Student: How does a nanobody grip a surface where greasy helical side chains mix with polar groups, beside a strand whose backbone can hydrogen-bond? That is the problem at this site on TusB from Buchnera aphidicola.

The target is: MLHTLMKSPFKTDISFFINMLKISDDFLALQDGVLIALNNNVFLNKITFSEAKLYAIKEDVYARGIHKNVSRKFILINYSQFVKLTLKNKKQIIW

The starting nanobody is: ELQLVESGGGLVQAGGSLTVSCAASGFTSGILWMGWSRQAPGKERELVAAIILGRHISYADTVKGRFTISRDNAKNTLYLQMNSLKPEDTAMYYCAALQPPGPDPPSPAKVYWGQGTQVTVSG

Backbone model:
């Protein structure tokens, strides 16, 4: 299953969705959602404990000037890889 | 339910040009990306081009500089203009779109596919 976050985790309640993440899942942050990938944020421990594969859109990270402060647990991908990830996962949820 | 209908396929000589179209209708929410994939006989389906979030454009390396994707928002129509066509471009071309969940009726986020349009490049 693919889980996608487009909104800032600090402006919406995502606690229900984080609890649904499983080791077999992919997680992708894009747009303001890339803020979840920041080091030392309140959600980082919960999302990494899921052992899901964690992705963030590189262009969105760079546009927000946060690239030097992204957790090493996140793999940076481009928008082409985003499309391919959505084609790979038949089940998808958008937070 | 989102429906995607391709048109404009046909037979064209190598070095020629062709534009394929995809008309979208029946969507209940916005579209996160629209794009084109192709499948040649005996091969896996390959992403060719996409427009993401209405502005980011991506192309497969094999088509960069030859193909142009565009969207007419007023007509809800996606285009793929194919120039300098090669025999290896011969494939069924499928339109695809990712639709986020709809609230009424409730629906999951899902990729929708058209039925495809055949492009055959001879010579």
């Amino acid at each position: 299953m693919l889980h996608t976050l487009m909104k800032s985790p600090f402006k919406t309640d995502i606690s229900f969705f984080i609890n649904m993440l499983k080791i077999s899942d992919d997680f992708l942050a894009l747009q303001d959602g890339v803020l979840i990938a920041l080091n030392n944020n309140v959600f980082l421990n919960k999302i990494t404990f899921s052992e899901a594969k964690l992705y963030a859109i590189k262009e969105d990270v760079y546009a927000r000037g946060i690239h030097k402060n992204v957790s090493r647990k996140f793999i940076l991908i481009n928008y082409s890889q985003f499309v391919k990830l959505t084609l790979k996962n038949k089940k998808q949820i958008i937070w | 339910e989102l429906q995607l209908v391709e048109s404009g396929g046909g037979l064209v000589q190598a070095g020629g040009s062709l534009t394929v179209s995809c008309a979208a209708s029946g969507f209940t929410s916005g579209i996160l990306w629209m794009g084109w994939s192709r499948q040649a006989p005996g091969k896996e389906r390959e992403l060719v081009a996409a427009i993401i979030l209405g502005r980011h454009i991506s192309y497969a390396d094999t088509v960069k500089g030859r193909f142009t994707i565009s969207r007419d928002n007023a007509k809800n129509t996606l285009y793929l203009q194919m120039n300098s066509l090669k025999p290896e471009d011969t494939a069924m071309y499928y339109c695809a779109a990712l639709q986020p969940p709809g609230p009424d009726p409730p629906s999951p986020a899902k990729v929708y596919w058209g039925q495809g349009t055949q492009v055959t490049v001879s010579g």

Tutor: Every structure and outcome we discuss comes from computational prediction and assessment of the interface, not from measurement. Numbering runs sequentially along each chain, without an antibody scheme, and all mutations are in the binder.

Student: The first round pairs W33Y in CDR1 with A50F in CDR2. W33 lies against target F82, V83 and L87 and hydrogen-bonds to T86, while A50 grazes target V83.

Tutor: The pair ranks far lower than the starting design, which remains our baseline, the best so far. No reliable pose emerges, so contacts cannot tell us which mutation is responsible.

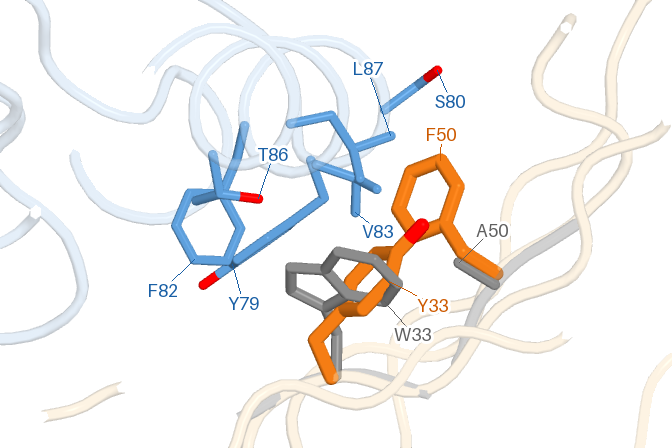
W33Y and A50F laid onto the earlier pose, with old side chains gray, new ones orange, and target residues, including F82, V83 and T86, blue. Here and below, any dashes link polar atoms that lie close in one sampled model; the discussion ignores those that don't recur across predictions.

Student: What about L32A in CDR1 with V111I in CDR3? L32 touches target M6, and V111 touches target L87.

Tutor: The modelled interface deteriorates. I111 still meets target L87, but A32 has no lasting contact, and binder W33 loses target F82. Lost nonpolar coverage may be the cost, though neither mutation is isolated.

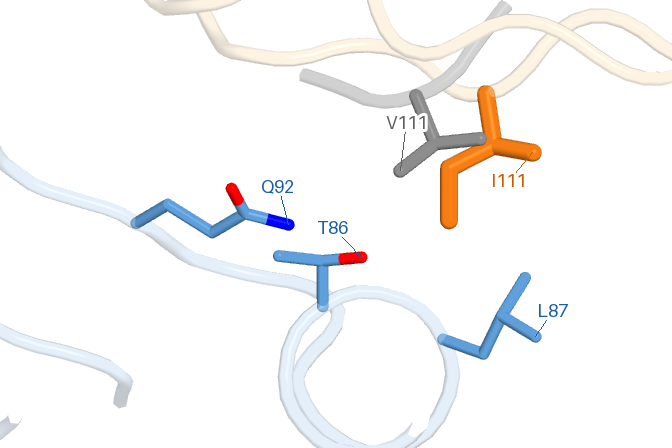
V111I beside target T86, L87 and Q92.

Student: A109 in CDR3 rests against target Q92 and I94. What does A109L do?

Tutor: It is predicted to be harmless, and the baseline stays. Leucine meets the same partners while binder P101 loses target I94, so the added bulk seems to buy little.

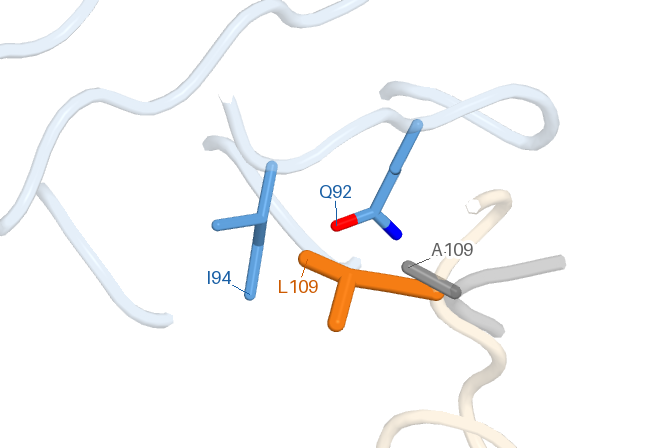
A109L beside target Q92 and I94.

Student: And I52P, in CDR2? That isoleucine contacts target Y79, F82 and V83.

Tutor: It ranks lower. The nanobody docks differently, and P52 finds no consistent partner. Proline probably cannot cover this hydrophobic helix face as isoleucine does, and it also constrains the backbone.

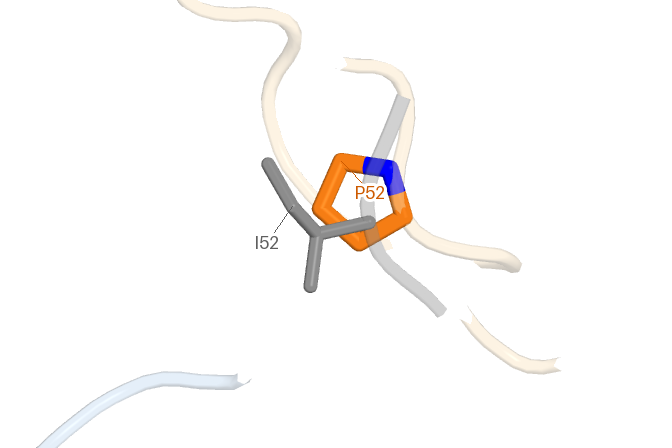
I52P with the old binder laid onto the new pose and no target residue close enough to draw.

Student: Next come L53D and S58D in CDR2. L53 touches target Q31 and Y79, while S58 hydrogen-bonds to target S80.

Tutor: Together they are predicted to diminish binding sharply. D58 hydrogen-bonds to target N78 and S80, but D53 disengages, the pose shifts, and binder W33 loses its bond to target T86. Carboxylates are costly to strip of water, which may make this pair a poor match for a largely nonpolar face.

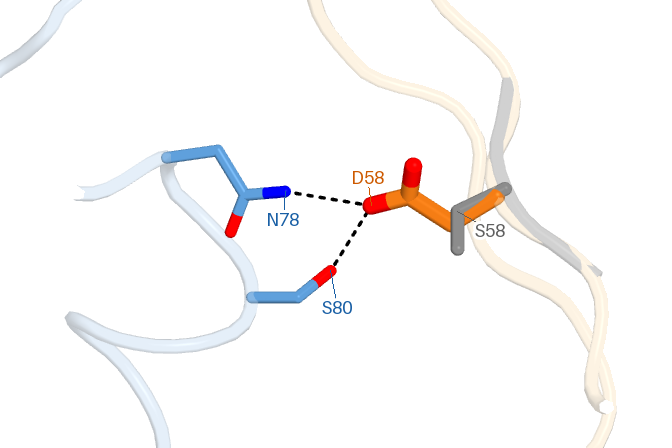
S58D near target N78 and S80, with the old binder laid onto the new pose.

Student: What happens with V111Y, where valine sits against target L87?

Tutor: The modelled interface deteriorates badly. Tyrosine trades that contact for hydrogen bonds to the target backbone at T86 and N89. CDR3 gains other contacts, but binder L47 loses target K84 and binder P101 loses target I94. A large polar ring may fit this spot poorly.

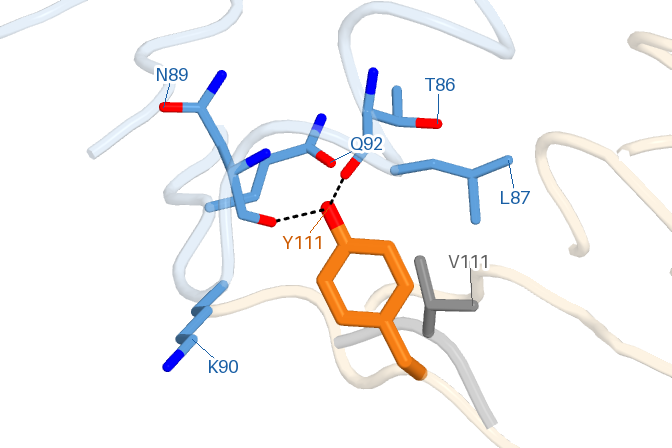
V111Y beside target T86, L87 and N89.

Student: W33V replaces the ring that spans target F82, V83 and L87 and bonds to T86. How does it fare?

Tutor: It ranks far lower, with no dependable pose. Valine has neither the broad surface nor the hydrogen-bond donor of tryptophan's indole, and either loss could matter.

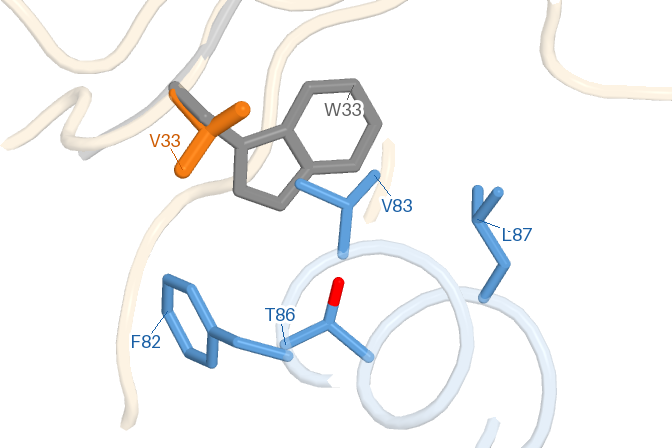
W33V laid onto the earlier pose, near target F82, V83, T86 and L87.

Student: And W33Y alone, putting a different aromatic ring at that same patch?

Tutor: It is predicted to be very harmful. The pose shifts, and Y33 meets target S80 and V83 without bonding to T86. Aromaticity alone appears insufficient, so the indole's shape and donor position probably count.

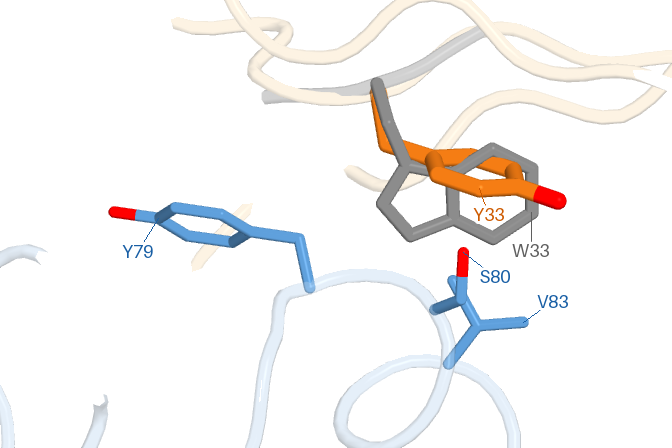
W33Y near target Y79, S80 and V83, with the old binder laid onto the new pose.

Student: Still on the starting design, P100I changes a CDR3 proline that only brushes target I94.

Tutor: This ranks higher and becomes the baseline. I100 has no persistent contact itself, but binder P105 gains target W95 and binder P106 gains target F17 and I93, while binder A109 stops packing against target Q92. Replacing proline may let the loop settle more favorably.

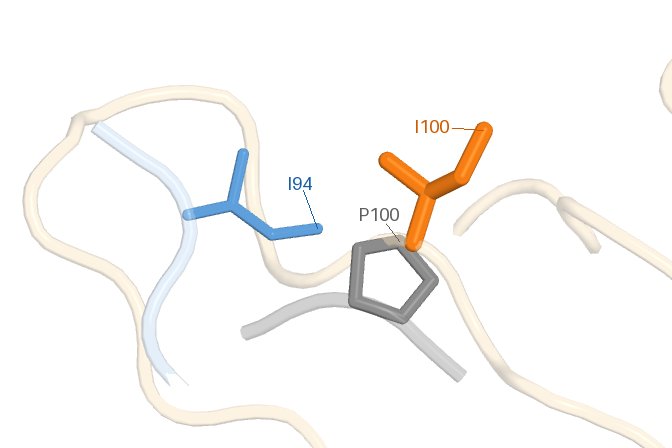
P100I near target I94.

Student: In this baseline, A109 touches target I94 and shares a backbone hydrogen bond with target Q92. What of A109I?

Tutor: The mutation is predicted to be harmful. I109 contacts target Q92, I93 and I94, but binder S107 loses its backbone bond to target I94, and binder P105 and P106 each lose a partner. Branching so near the backbone may crowd the loop out of position.

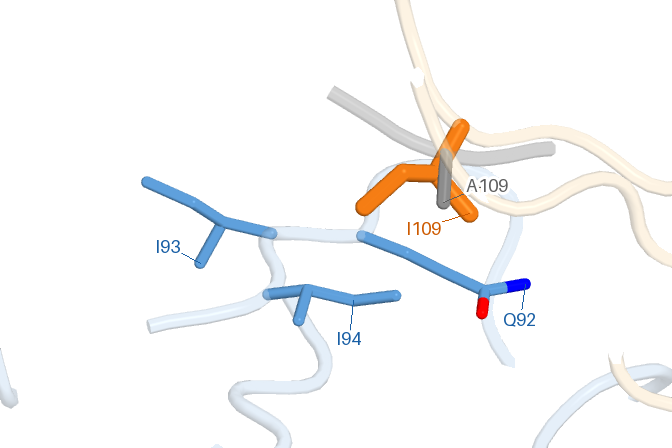
A109I beside target Q92, I93 and I94.

Student: The next round combines L53V and V111I. L53 lies against target Q31 and Y79, and V111 against target L87.

Tutor: The combination ranks lower. I111 reaches target T86 as well as L87, but V53 falls out of contact, perhaps because it is too short. V111I also appears in an earlier losing pair, so it may share the blame.

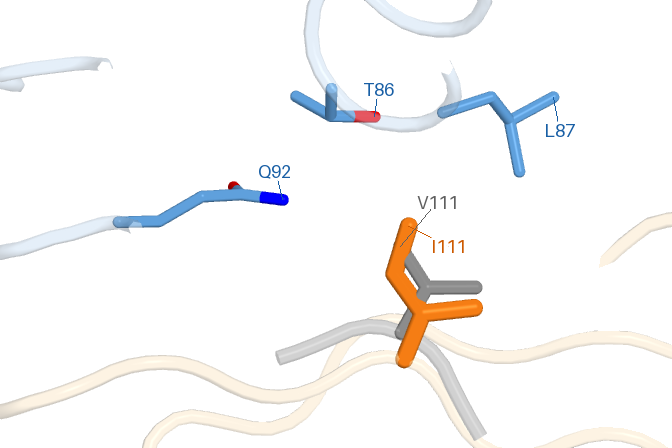
V111I near target T86, L87 and Q92.

Student: S107 in CDR3 pairs its backbone with that of target I94. How does S107Y compare?

Tutor: It ranks about level and is not kept. The bond survives and the ring adds contact with target I94, suggesting that the backbone matters more here than the side chain.

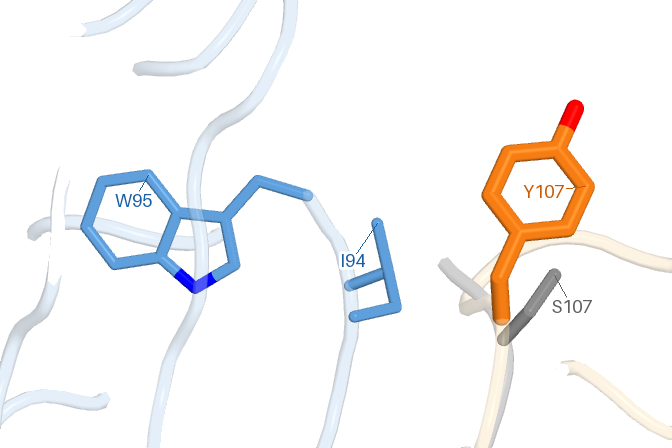
S107Y beside target I94 and W95.

Student: What about S58V with A109M? S58 hydrogen-bonds to target S80, while A109 bonds to target Q92 and touches I94.

Tutor: The modelled interface improves, and both join P100I in the baseline. V58 gives up the hydrogen bond and nestles against target Y79 and S80, while M109 lies along target Q92, I93 and I94. Added nonpolar contact may help, but neither mutation can take the credit alone.

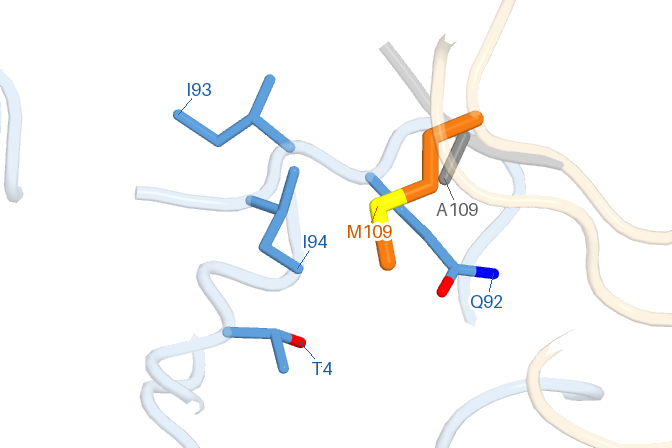
A109M beside target T4, Q92, I93 and I94.

Student: Then P101L changes a CDR3 proline that rests on target I94.

Tutor: It is predicted to boost binding and enters the baseline. L101 holds no stable contact, while binder R55 gains a hydrogen bond to target Q31. The benefit may come indirectly from loop shape, but the contacts do not establish that.

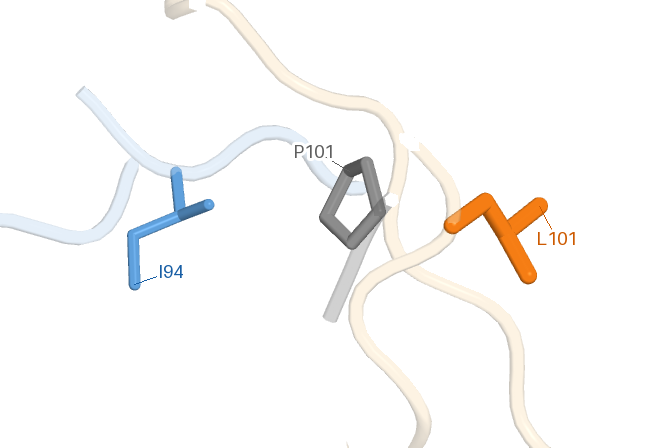
P101L near target I94.

Student: M109 now touches target T4, Q92, I93 and I94, with a backbone bond to Q92. What if M109A reverses it?

Tutor: The ranking hardly moves, and methionine stays. Alanine keeps the backbone bond and the contact with target I94. Elsewhere, CDR1 and CDR2 gain packing while binder R55 loses its bond. The long side chain seems dispensable in this setting.

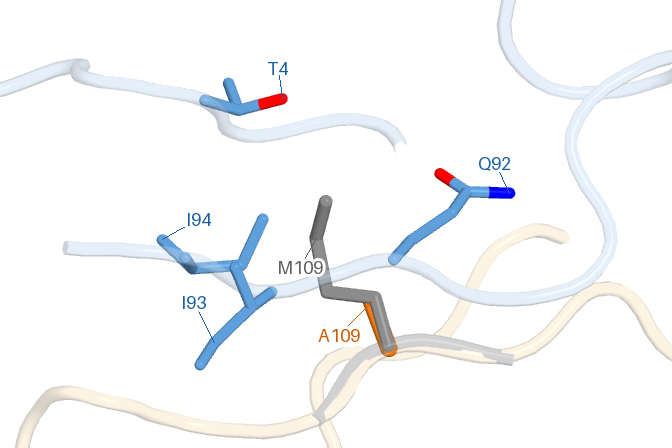
M109A beside target T4, Q92, I93 and I94.

Student: And V58S with S107A? V58 contacts target Y79 and S80, and S107 has its backbone bond to target I94.

Tutor: The pair is predicted to be harmless, leaving the baseline unchanged. S58 regains its bond to target S80, and A107 preserves the backbone pairing, which needs no hydroxyl. Neither this reversal nor the previous one pins down the earlier gain from S58V and A109M.

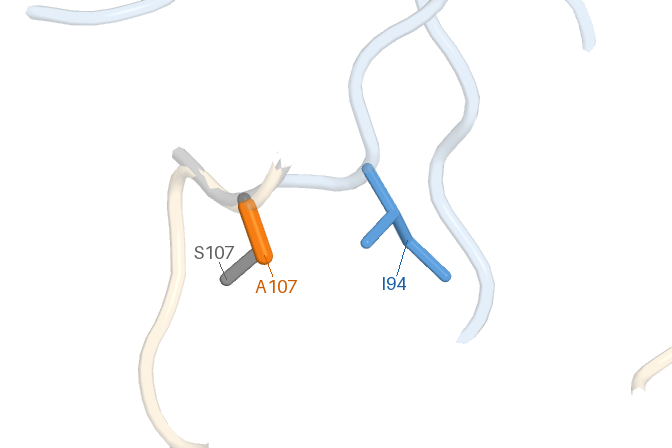
S107A beside target I94.

Student: I52R puts a charge where isoleucine meets target Y79, F82 and V83. What follows?

Tutor: It ranks far lower. Arginine forms a salt bridge with target D60, and both touches target Y79 and makes a backbone hydrogen bond there, but it abandons F82 and V83. Binder L53 and R55 also lose target Q31. The new polar contacts apparently cannot repay those losses.

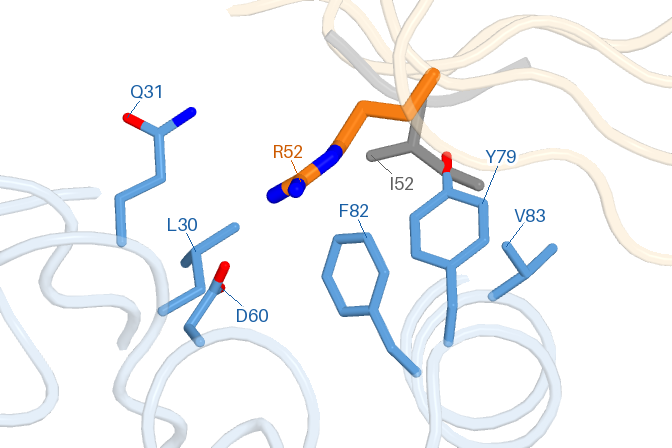
I52R among target Q31, D60, Y79, F82 and V83.

Student: P105 in CDR3 sits against target F17 and W95. What does P105L change?

Tutor: The modelled interface is about as good, and proline stays. Leucine keeps both aromatic partners and adds target I94, so either nonpolar side chain seems to serve.

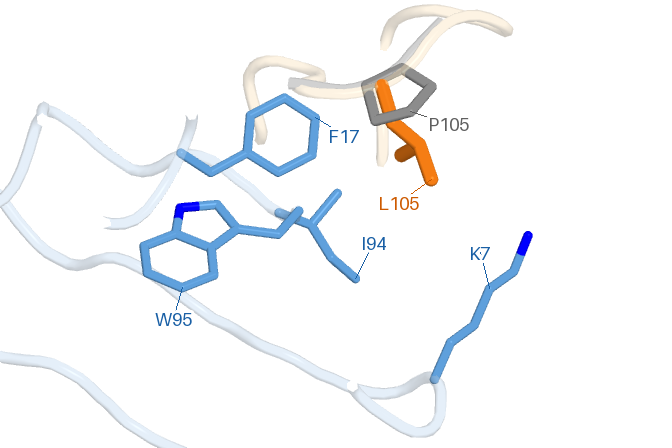
P105L beside target F17, I94 and W95.

Student: Which design comes out best overall?

Tutor: The one carrying S58V, P100I, P101L and A109M. It ranks far higher than the start, and its interface is predicted with confidence.

Its sequence is: ELQLVESGGGLVQAGGSLTVSCAASGFTSGILWMGWSRQAPGKERELVAAIILGRHIVYADTVKGRFTISRDNAKNTLYLQMNSLKPEDTAMYYCAALQILGPDPPSPMKVYWGQGTQVTVSG

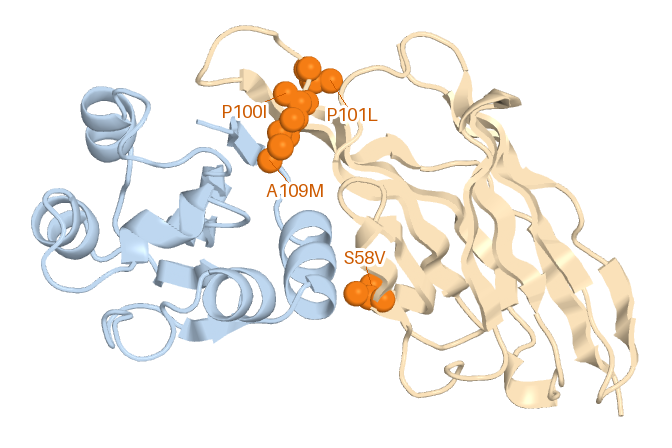
The whole final complex, with the target pale blue, the binder pale orange, and side chains that differ from the start as orange spheres.

Student: So what does this target want from a binder?

Tutor: Against the target helix bearing Y79, F82, V83 and L87, the predictions favor well-fitted hydrophobic side chains, above all binder I52 and binder W33, which also bonds to target T86. They favor keeping binder V111 compact and, on evidence from paired mutations only, keeping leucine at binder positions 32 and 53.

Along the target strand, they favor backbone hydrogen bonds from binder positions 107 and 109 to target I94 and Q92, with some freedom of side chain, and nonpolar residues at binder 105 and 106 near target F17. Isoleucine at binder 100 and leucine at 101 are preferred to proline.

They disfavor tyrosine or valine at binder 33, proline or arginine at 52, paired aspartates at 53 and 58, isoleucine at 109 and tyrosine at 111. In these models, a new hydrogen bond or salt bridge does not make up for disrupting the central hydrophobic packing.